# Shaping a minibinder against a carboxymuconolactone decarboxylase-like protein

A tryptophan, with its broad indole ring, lies among the helices of this target, a bacterial carboxymuconolactone decarboxylase-like domain-containing protein. The binder is a helical miniprotein of 70 residues. All structures and binding outcomes here are computed, and none comes from an experiment.

Target sequence: MPYNYKKQNGELMSVMSQGEKFIHQSPVNDELSALIKLLISKINGCHYCVDIHKKELKELGVTQMKIDEVLSFRHLDLFTDQEKVTLEFAEMLNSIKDFKKFEIIDRLKSFYDEEQIIDLVFVVNQINGWNRLNIISDRL

Starting binder: MEERLEKFIEKYYPNPEDRDLILELYKRALEKGDFKLAEFVENQAYAPPYFPDEIIELLREILENEEANQ

Predicted structure:
Amino acid sequence: MPYNYKKQNGELMSVMSQGEKFIHQSPVNDELSALIKLLISKINGCHYCVDIHKKELKELGVTQMKIDEVLSFRHLDLFTDQEKVTLEFAEMLNSIKDFKKFEIIDRLKSFYDEEQIIDLVFVVNQINGWNRLNIISDRL
Amino acid sequence: MEERLEKFIEKYYPNPEDRDLILELYKRALEKGDFKLAEFVENQAYAPPYFPDEIIELLREILENEEANQ
């Protein structure tokens, strides 16, 4: 039986769950964090995480159209100006090696204080962690 | 905080037996002063949308062990 971290490593699961707890208790609302997580999971190719966050968004009452179109967020009025800049930031941060356009931070400040911007960074960190864990775990 | 945990699990754990399990373990841990266990139970309960079934399975085993030792 291949190693299954989610059943066999309660300590690791506790660490990842504390990350979720932080996000749930932060000012970043659940719908926005789920949109970030869906977008990043699609970019990274974590199909398991994609399915999780599609279900999460449906349970939060988000329309199927908005869920299906998350990769097209820049071009659709389905997404608010706040959602657009936030998803753009998450996408840029996900490619951290290429992140050179720091002017997006000024755009974020129209919607967020500095602490909230760091909270958004943590959402991206957290979903990358889940994506990496699950992509590798599925191949053990 | 117990109230925040209760609100969260109502949203993410549709089975009332699962919610009762989480709260029972959390309360038992607090009552006997096992604050590490109480923190562990609370942290695990916040994992959704990730792996709620695995979390419940783990917590059920912990409860069964606690009852067997009484």

Every swap is in the binder, and each mutant is built on, and compared with, the best design so far. The starting binder has no reliably modelled position on the target, so its contacts are unknown.

## 1. E54A

E54A trims a glutamate in helix 4 to a methyl group. Predicted binding is essentially unchanged, and the swap is set aside. The binder's placement remains uncertain.

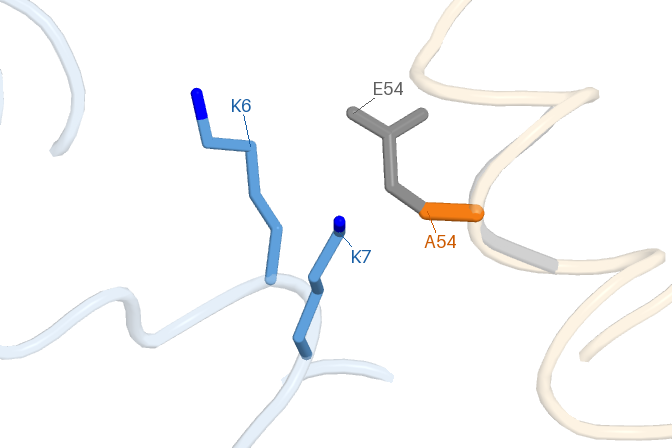
E54A near target K6 and K7, with the old side chain gray, the new one orange and target residues blue. The close-ups each come from a single predicted structure, whose polar contacts are dashed; only those that persist from model to model count as bonds in the text.

## 2. Y12V/N43Y

Y12V removes a ring from helix 1, while N43Y adds one to helix 3. The mutant is predicted to bind more weakly. With neither design reliably placed, contacts cannot explain why.

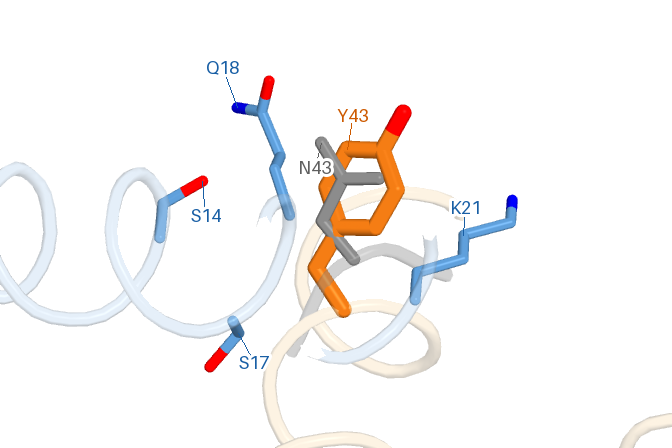
N43Y near target S14, S17, Q18 and K21.

## 3. Y46I

Y46I replaces a helix 3 tyrosine with a branched aliphatic residue. The modelled interface deteriorates. There is still no dependable pose, but the result suggests that hydrophobicity alone cannot replace this tyrosine.

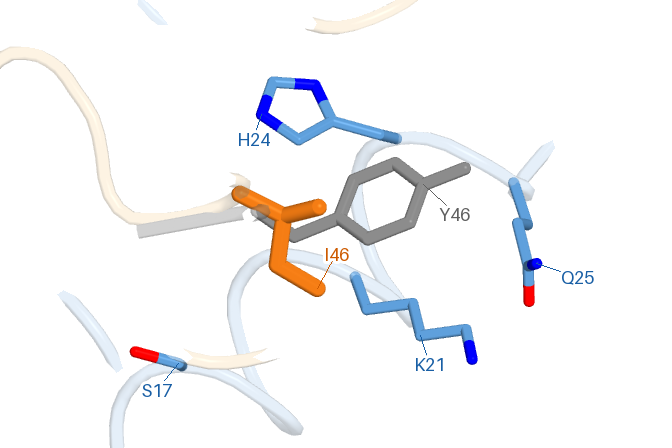
Y46I near target S17, K21, H24 and Q25.

## 4. R4E/E42D/Q44M/P52R

R4E reverses a charge in helix 1. In helix 3, E42D shortens an acid and Q44M replaces an amide with a thioether, while P52R removes a helix 4 proline. The mutant is predicted to bind more tightly and becomes the best design so far.

A defined pose now appears. Binder E4 hydrogen-bonds to target Q25, D42 forms a salt bridge with target K21, and M44 lies against target M13 and S14. Binder R52 makes no lasting contact. Charge pairing and methionine's flexible, nonpolar chain plausibly help, but no swap can be credited alone.

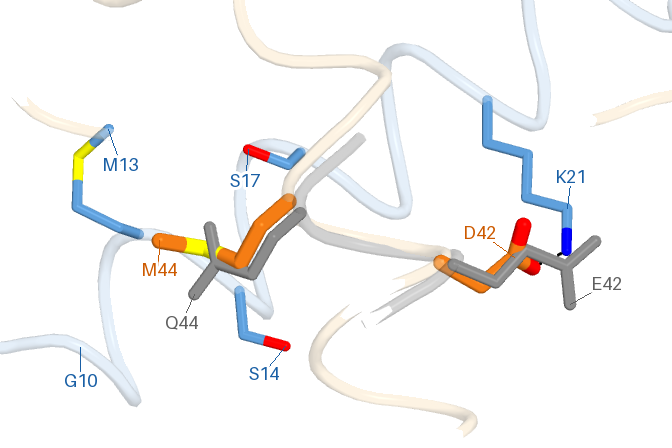
Q44M and E42D near target M13, S14, S17 and K21.

## 5. Y12L

Y12L replaces the helix 1 tyrosine that hydrogen-bonds to target D30. Weaker binding is predicted, and the pose becomes uncertain. Leucine has neither the reach nor the hydroxyl to meet that carboxylate, which probably explains the loss.

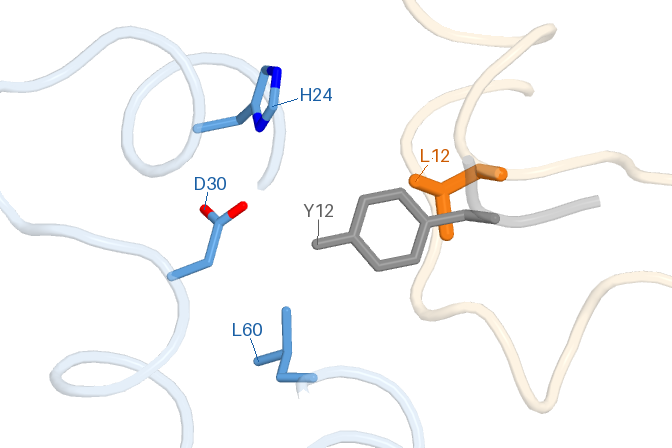
Y12L near target H24, D30 and L60.

## 6. Y12N/Y46V/F51D/E54W

Here binder Y12 gives up its hydroxyl, bonded to target D30, and Y46 its ring, resting on target E20, K21 and H24. In helix 4, F51D alters a residue touching target K6, M13 and W130, and E54W one touching target K6 and K7.

The modelled interface deteriorates sharply, leaving no reliable pose. Removing several aromatic contacts and putting a charge beside target M13 and W130 could each be costly.

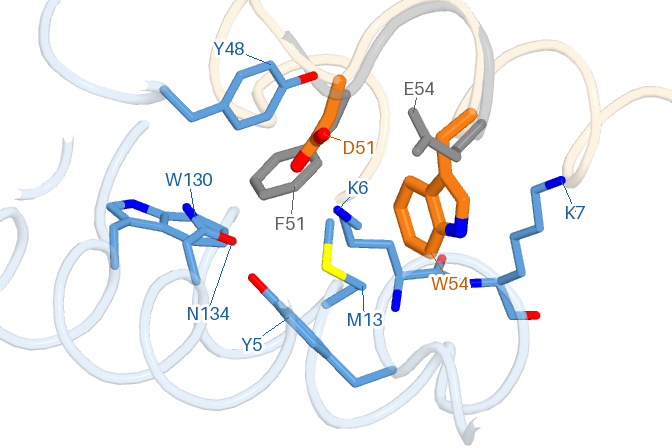
F51D and E54W, overlaid on the earlier pose, near target K6, K7, M13 and W130.

## 7. P48R

P48R changes a helix 4 proline that sits against target E20 and W130. Predicted binding holds level, so the proline stays.

The arginine forms a salt bridge with target E56. Binder A47, P49 and Y50 gain contact with target S17, E56 and W130 respectively, while M44 loses target S14. Gains and losses may cancel: a new salt bridge need not mean a better interface.

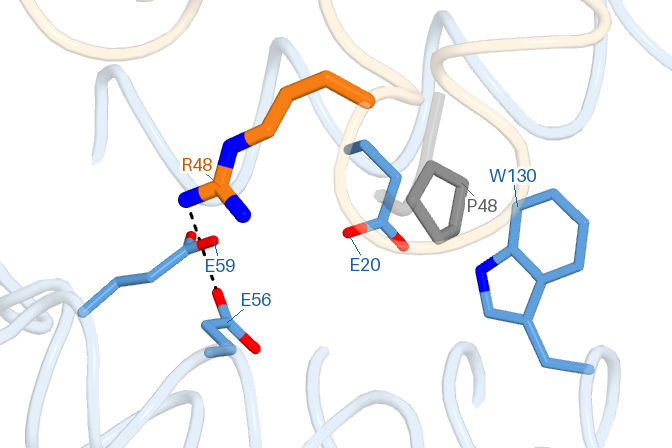
P48R near target E20, E56 and W130.

## 8. A47G

A47G removes the methyl from a loop residue that only grazes target S17. The prediction hardly moves, and alanine is kept. Glycine grazes the same serine, suggesting that the methyl contributes little in this design.

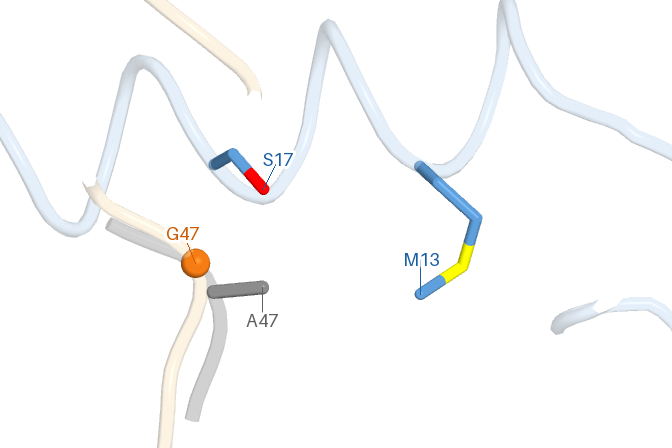
A47G near target M13 and S17.

## 9. E4M/K11M/E39I/A47V

E4M and K11M replace helix 1 residues that hydrogen-bond to target Q25 and pair with target D30, respectively. E39I in helix 3 and A47V in the loop alter faint contacts with target Q18 and S17.

This mutant is predicted to bind far more weakly, and its placement is unresolved. Methionine cannot reproduce either polar link, a likely cost, though the branched replacements may contribute too.

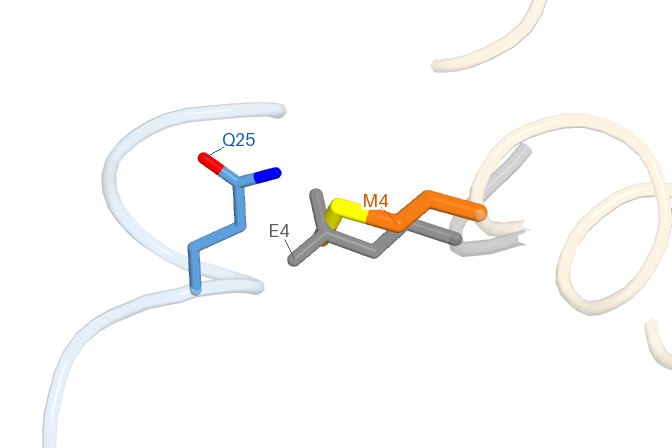
E4M near target Q25.

## 10. E57S

E57S shortens a helix 4 glutamate that just brushes target K7. The modelled interface is neither better nor worse, and the swap is left behind. Serine has no persistent contact, so this position seems peripheral.

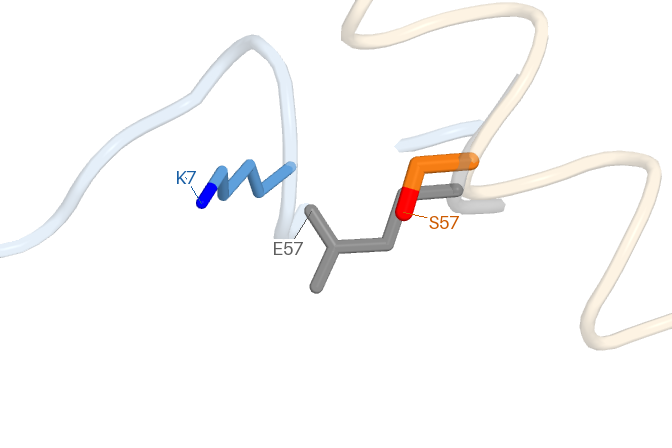
E57S near target K7.

## 11. F8T/F51Q

Both phenylalanines become polar: F8 in helix 1, which lies on target H24, and F51, which meets target K6, M13 and W130. The modelled interface deteriorates and the pose loses definition. Threonine and glutamine probably cover these partners less well than flat, nonpolar rings do.

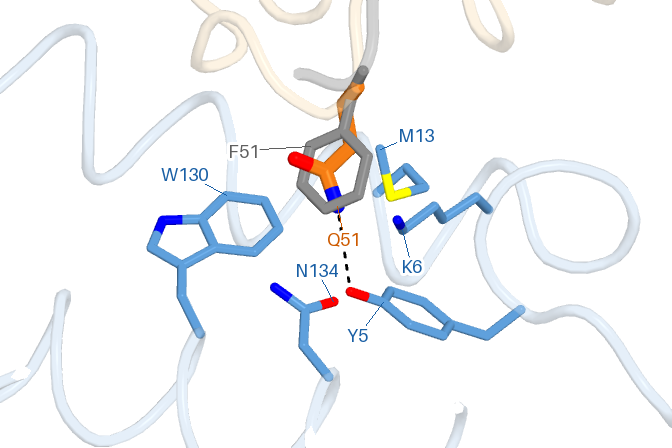
F51Q near target Y5, K6, M13 and W130.

## 12. E4T/F40T

E4T shortens the partner of target Q25, and F40T removes a helix 3 ring from target G10 and S14. Predicted binding weakens, with no trustworthy pose. Threonine may be too short at either position, and the two effects cannot be separated.

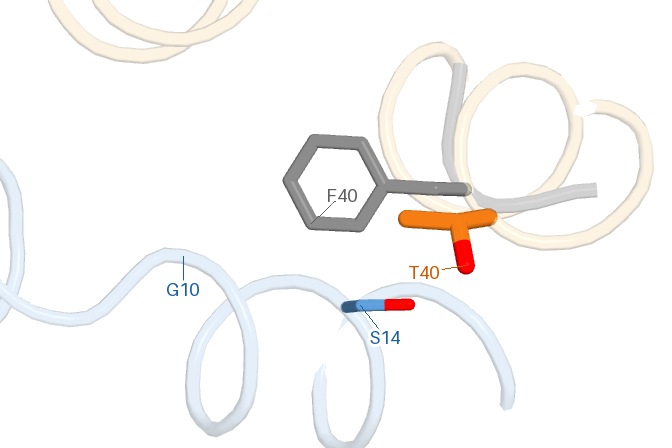
F40T near target G10 and S14.

## 13. Y46E/Y50M

Binder Y46 covers target E20, K21 and H24. Binder Y50, in helix 4, nestles against target Y48 and I52 and makes a backbone hydrogen bond with target Y48. With Y46E/Y50M, the design is predicted to bind more weakly.

No clear pose remains. Lost ring packing is a likely cause, and a glutamate at 46 might also repel target E20.

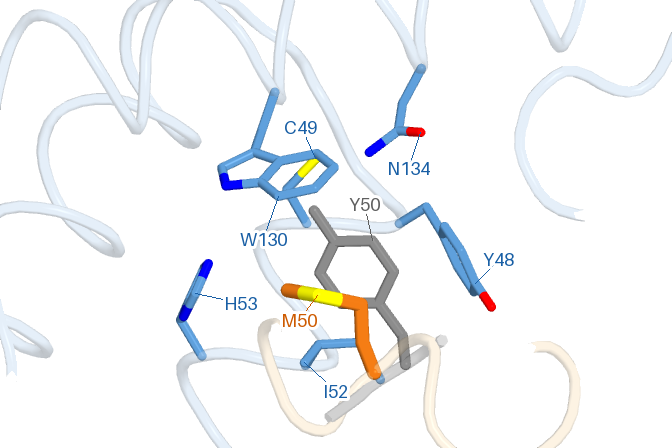
Y50M, overlaid on the earlier pose, near target Y48, I52, H53 and W130.

## 14. F8H/M44Y

F8H puts a smaller, polar ring where phenylalanine meets target H24. M44Y puts a bulky ring where methionine meets target M13 and S14. The modelled interface deteriorates, and placement becomes doubtful. Histidine may pack less well, or tyrosine may crowd a space that suits a flexible chain.

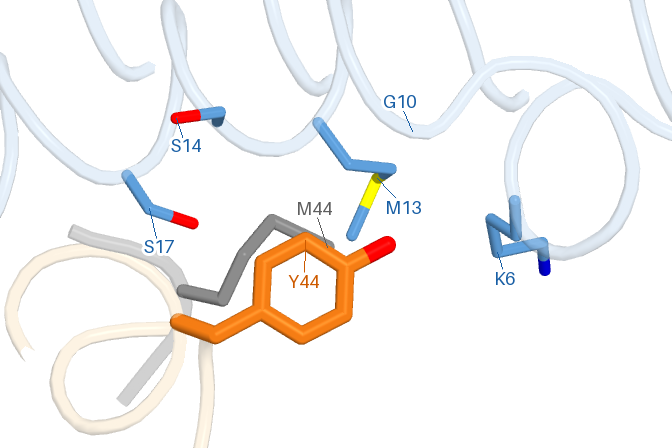
M44Y near target G10, M13, S14 and S17.

## 15. N43I/P49G

N43I replaces an asparagine that hydrogen-bonds to target S14 and touches target Q18. P49G removes a helix 4 proline resting on target I52. The mutant is predicted to bind much more tightly and becomes the best design so far.

Binder I43 packs against target S17 and Q18, while G49 only skims target I52. Binder Y12 gains target E56, and A47 settles onto target S17 and W130. Binder F40 leaves target G10 and S14, and P48 leaves target E20. Isoleucine's nonpolar surface and glycine's flexibility may let the binder reseat itself, though their shares are unknown.

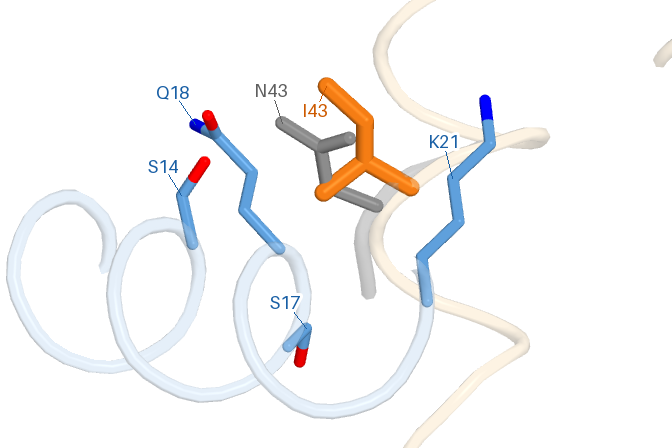
N43I near target S14, S17, Q18 and K21.

## 16. F8L/K11I/D42S/E57D

F8L takes the ring off target H24. K11I and D42S neutralize the partners of target D30 and K21, and E57D shortens a marginal neighbor of target K7. Predicted binding falls steeply, and the pose is no longer dependable. Losing the salt bridges together with the ring is the likeliest explanation.

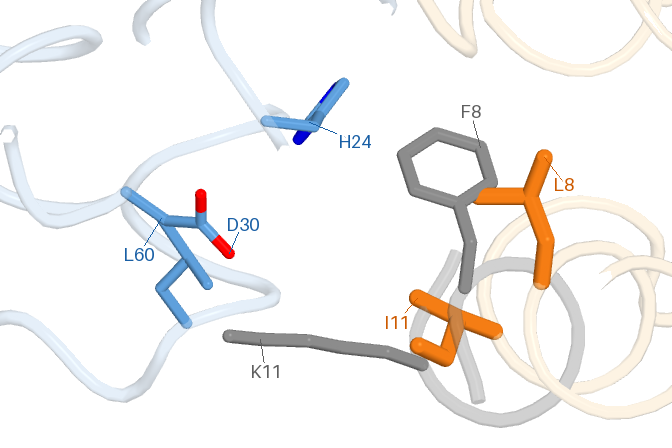
K11I and F8L near target H24, D30 and L60.

## 17. L59F

L59F enlarges a helix 4 residue that has no sustained contact with the target. The modelled interface deteriorates markedly.

Phenylalanine makes no lasting contact either, yet other positions shift. Binder A47 loses target S17 and W130, and F51 loses target M16. Binder Y46 and P48 gain target H24 and W130 respectively, and Y50 gains a backbone hydrogen bond with target Y48. The larger ring may disturb the binder's own packing, but contacts alone do not settle this.

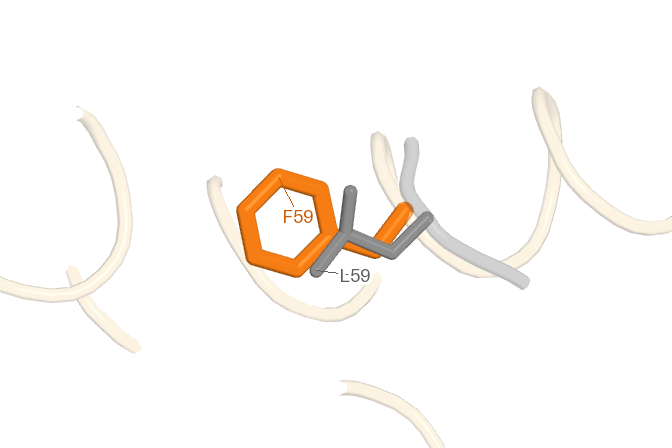
L59F, with no target residue close enough to be drawn.

## 18. F8Q/I43L/Y46E/F51L

These swaps alter the residues touching target H24 (F8), S17 and Q18 (I43), E20 and K21 (Y46), and Y5, K6, M13, M16 and W130 (F51). Far weaker binding is predicted, without a settled pose. Losing the aromatic rings probably matters most, so little can be said about leucine at 43.

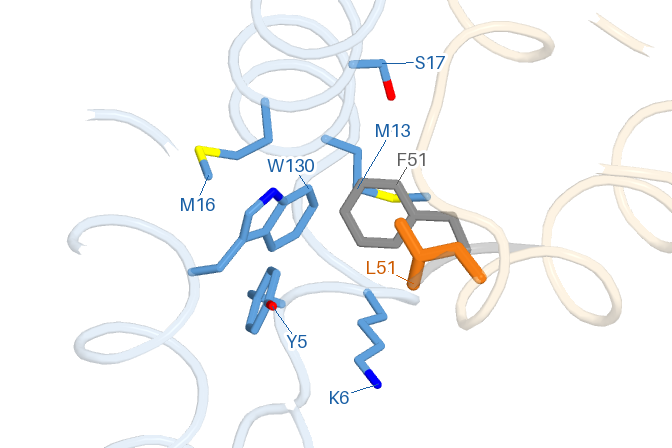
F51L, overlaid on the earlier pose, near target Y5, K6, M13, M16 and W130.

## 19. L58M

L58M changes a helix 4 leucine with no regular target contact. The modelled interface improves, and the swap is kept. The methionine lightly touches target M13, and binder E54 now packs against that residue too. The longer, flexible chain may help close this edge of the interface.

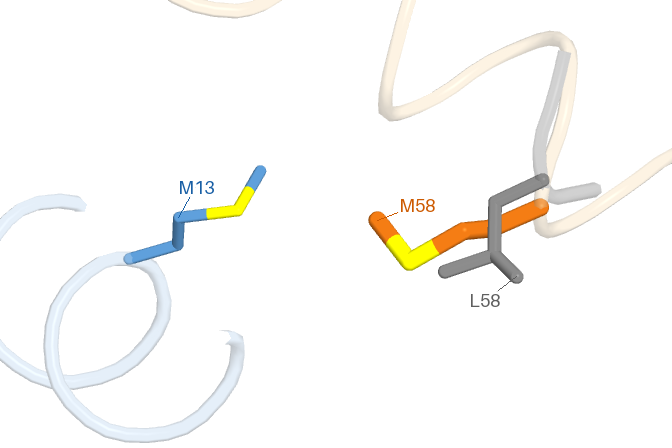
L58M near target M13.

## What this target wants

The best design overall is mutant 19, carrying R4E/E42D/N43I/Q44M/P49G/P52R/L58M. It is predicted to bind much more tightly than the starting binder, with a confidently modelled interface.

Final binder: MEEELEKFIEKYYPNPEDRDLILELYKRALEKGDFKLAEFVDIMAYAPGYFRDEIIEMLREILENEEANQ

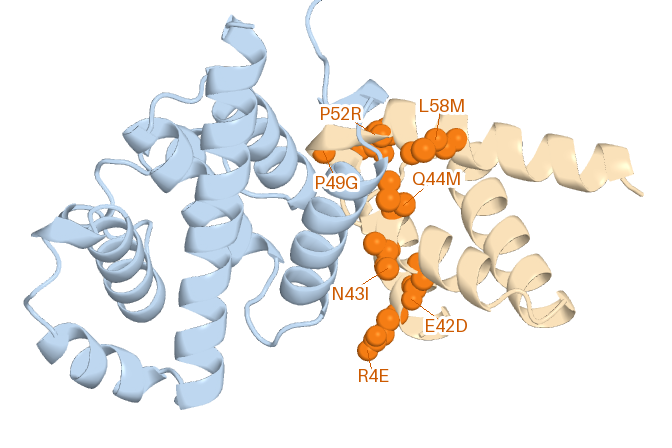
The final complex, with the target pale blue, the binder pale orange and side chains that differ from the start as orange spheres.

The predictions favor aromatic rings around target W130. Binder F51 meets it along with target Y5, K6, M13 and M16. Binder Y50 meets it along with target Y48, C49, I52 and H53, hydrogen-bonding to that histidine. Further rings, F8 and Y46, cover target H24 and target E20 and K21 respectively.

They also favor matched polar partners: binder Y12 hydrogen-bonds to target D30 and E56, K11 pairs with target D30, D42 with target K21, and E4 bonds to target Q25. Nonpolar I43 and M44 cover the target helix from M13 to Q18, with small A47 against target S17 and W130. Glycine at binder 49 and methionine at 58 complete the favored set, and E54 rests on target K6 and M13.

The predictions argue against stripping these rings, neutralizing the salt bridges or placing phenylalanine at binder 59. Single swaps support Y12, Y46, M58 and L59 directly, while most other preferences are inferred from combined changes.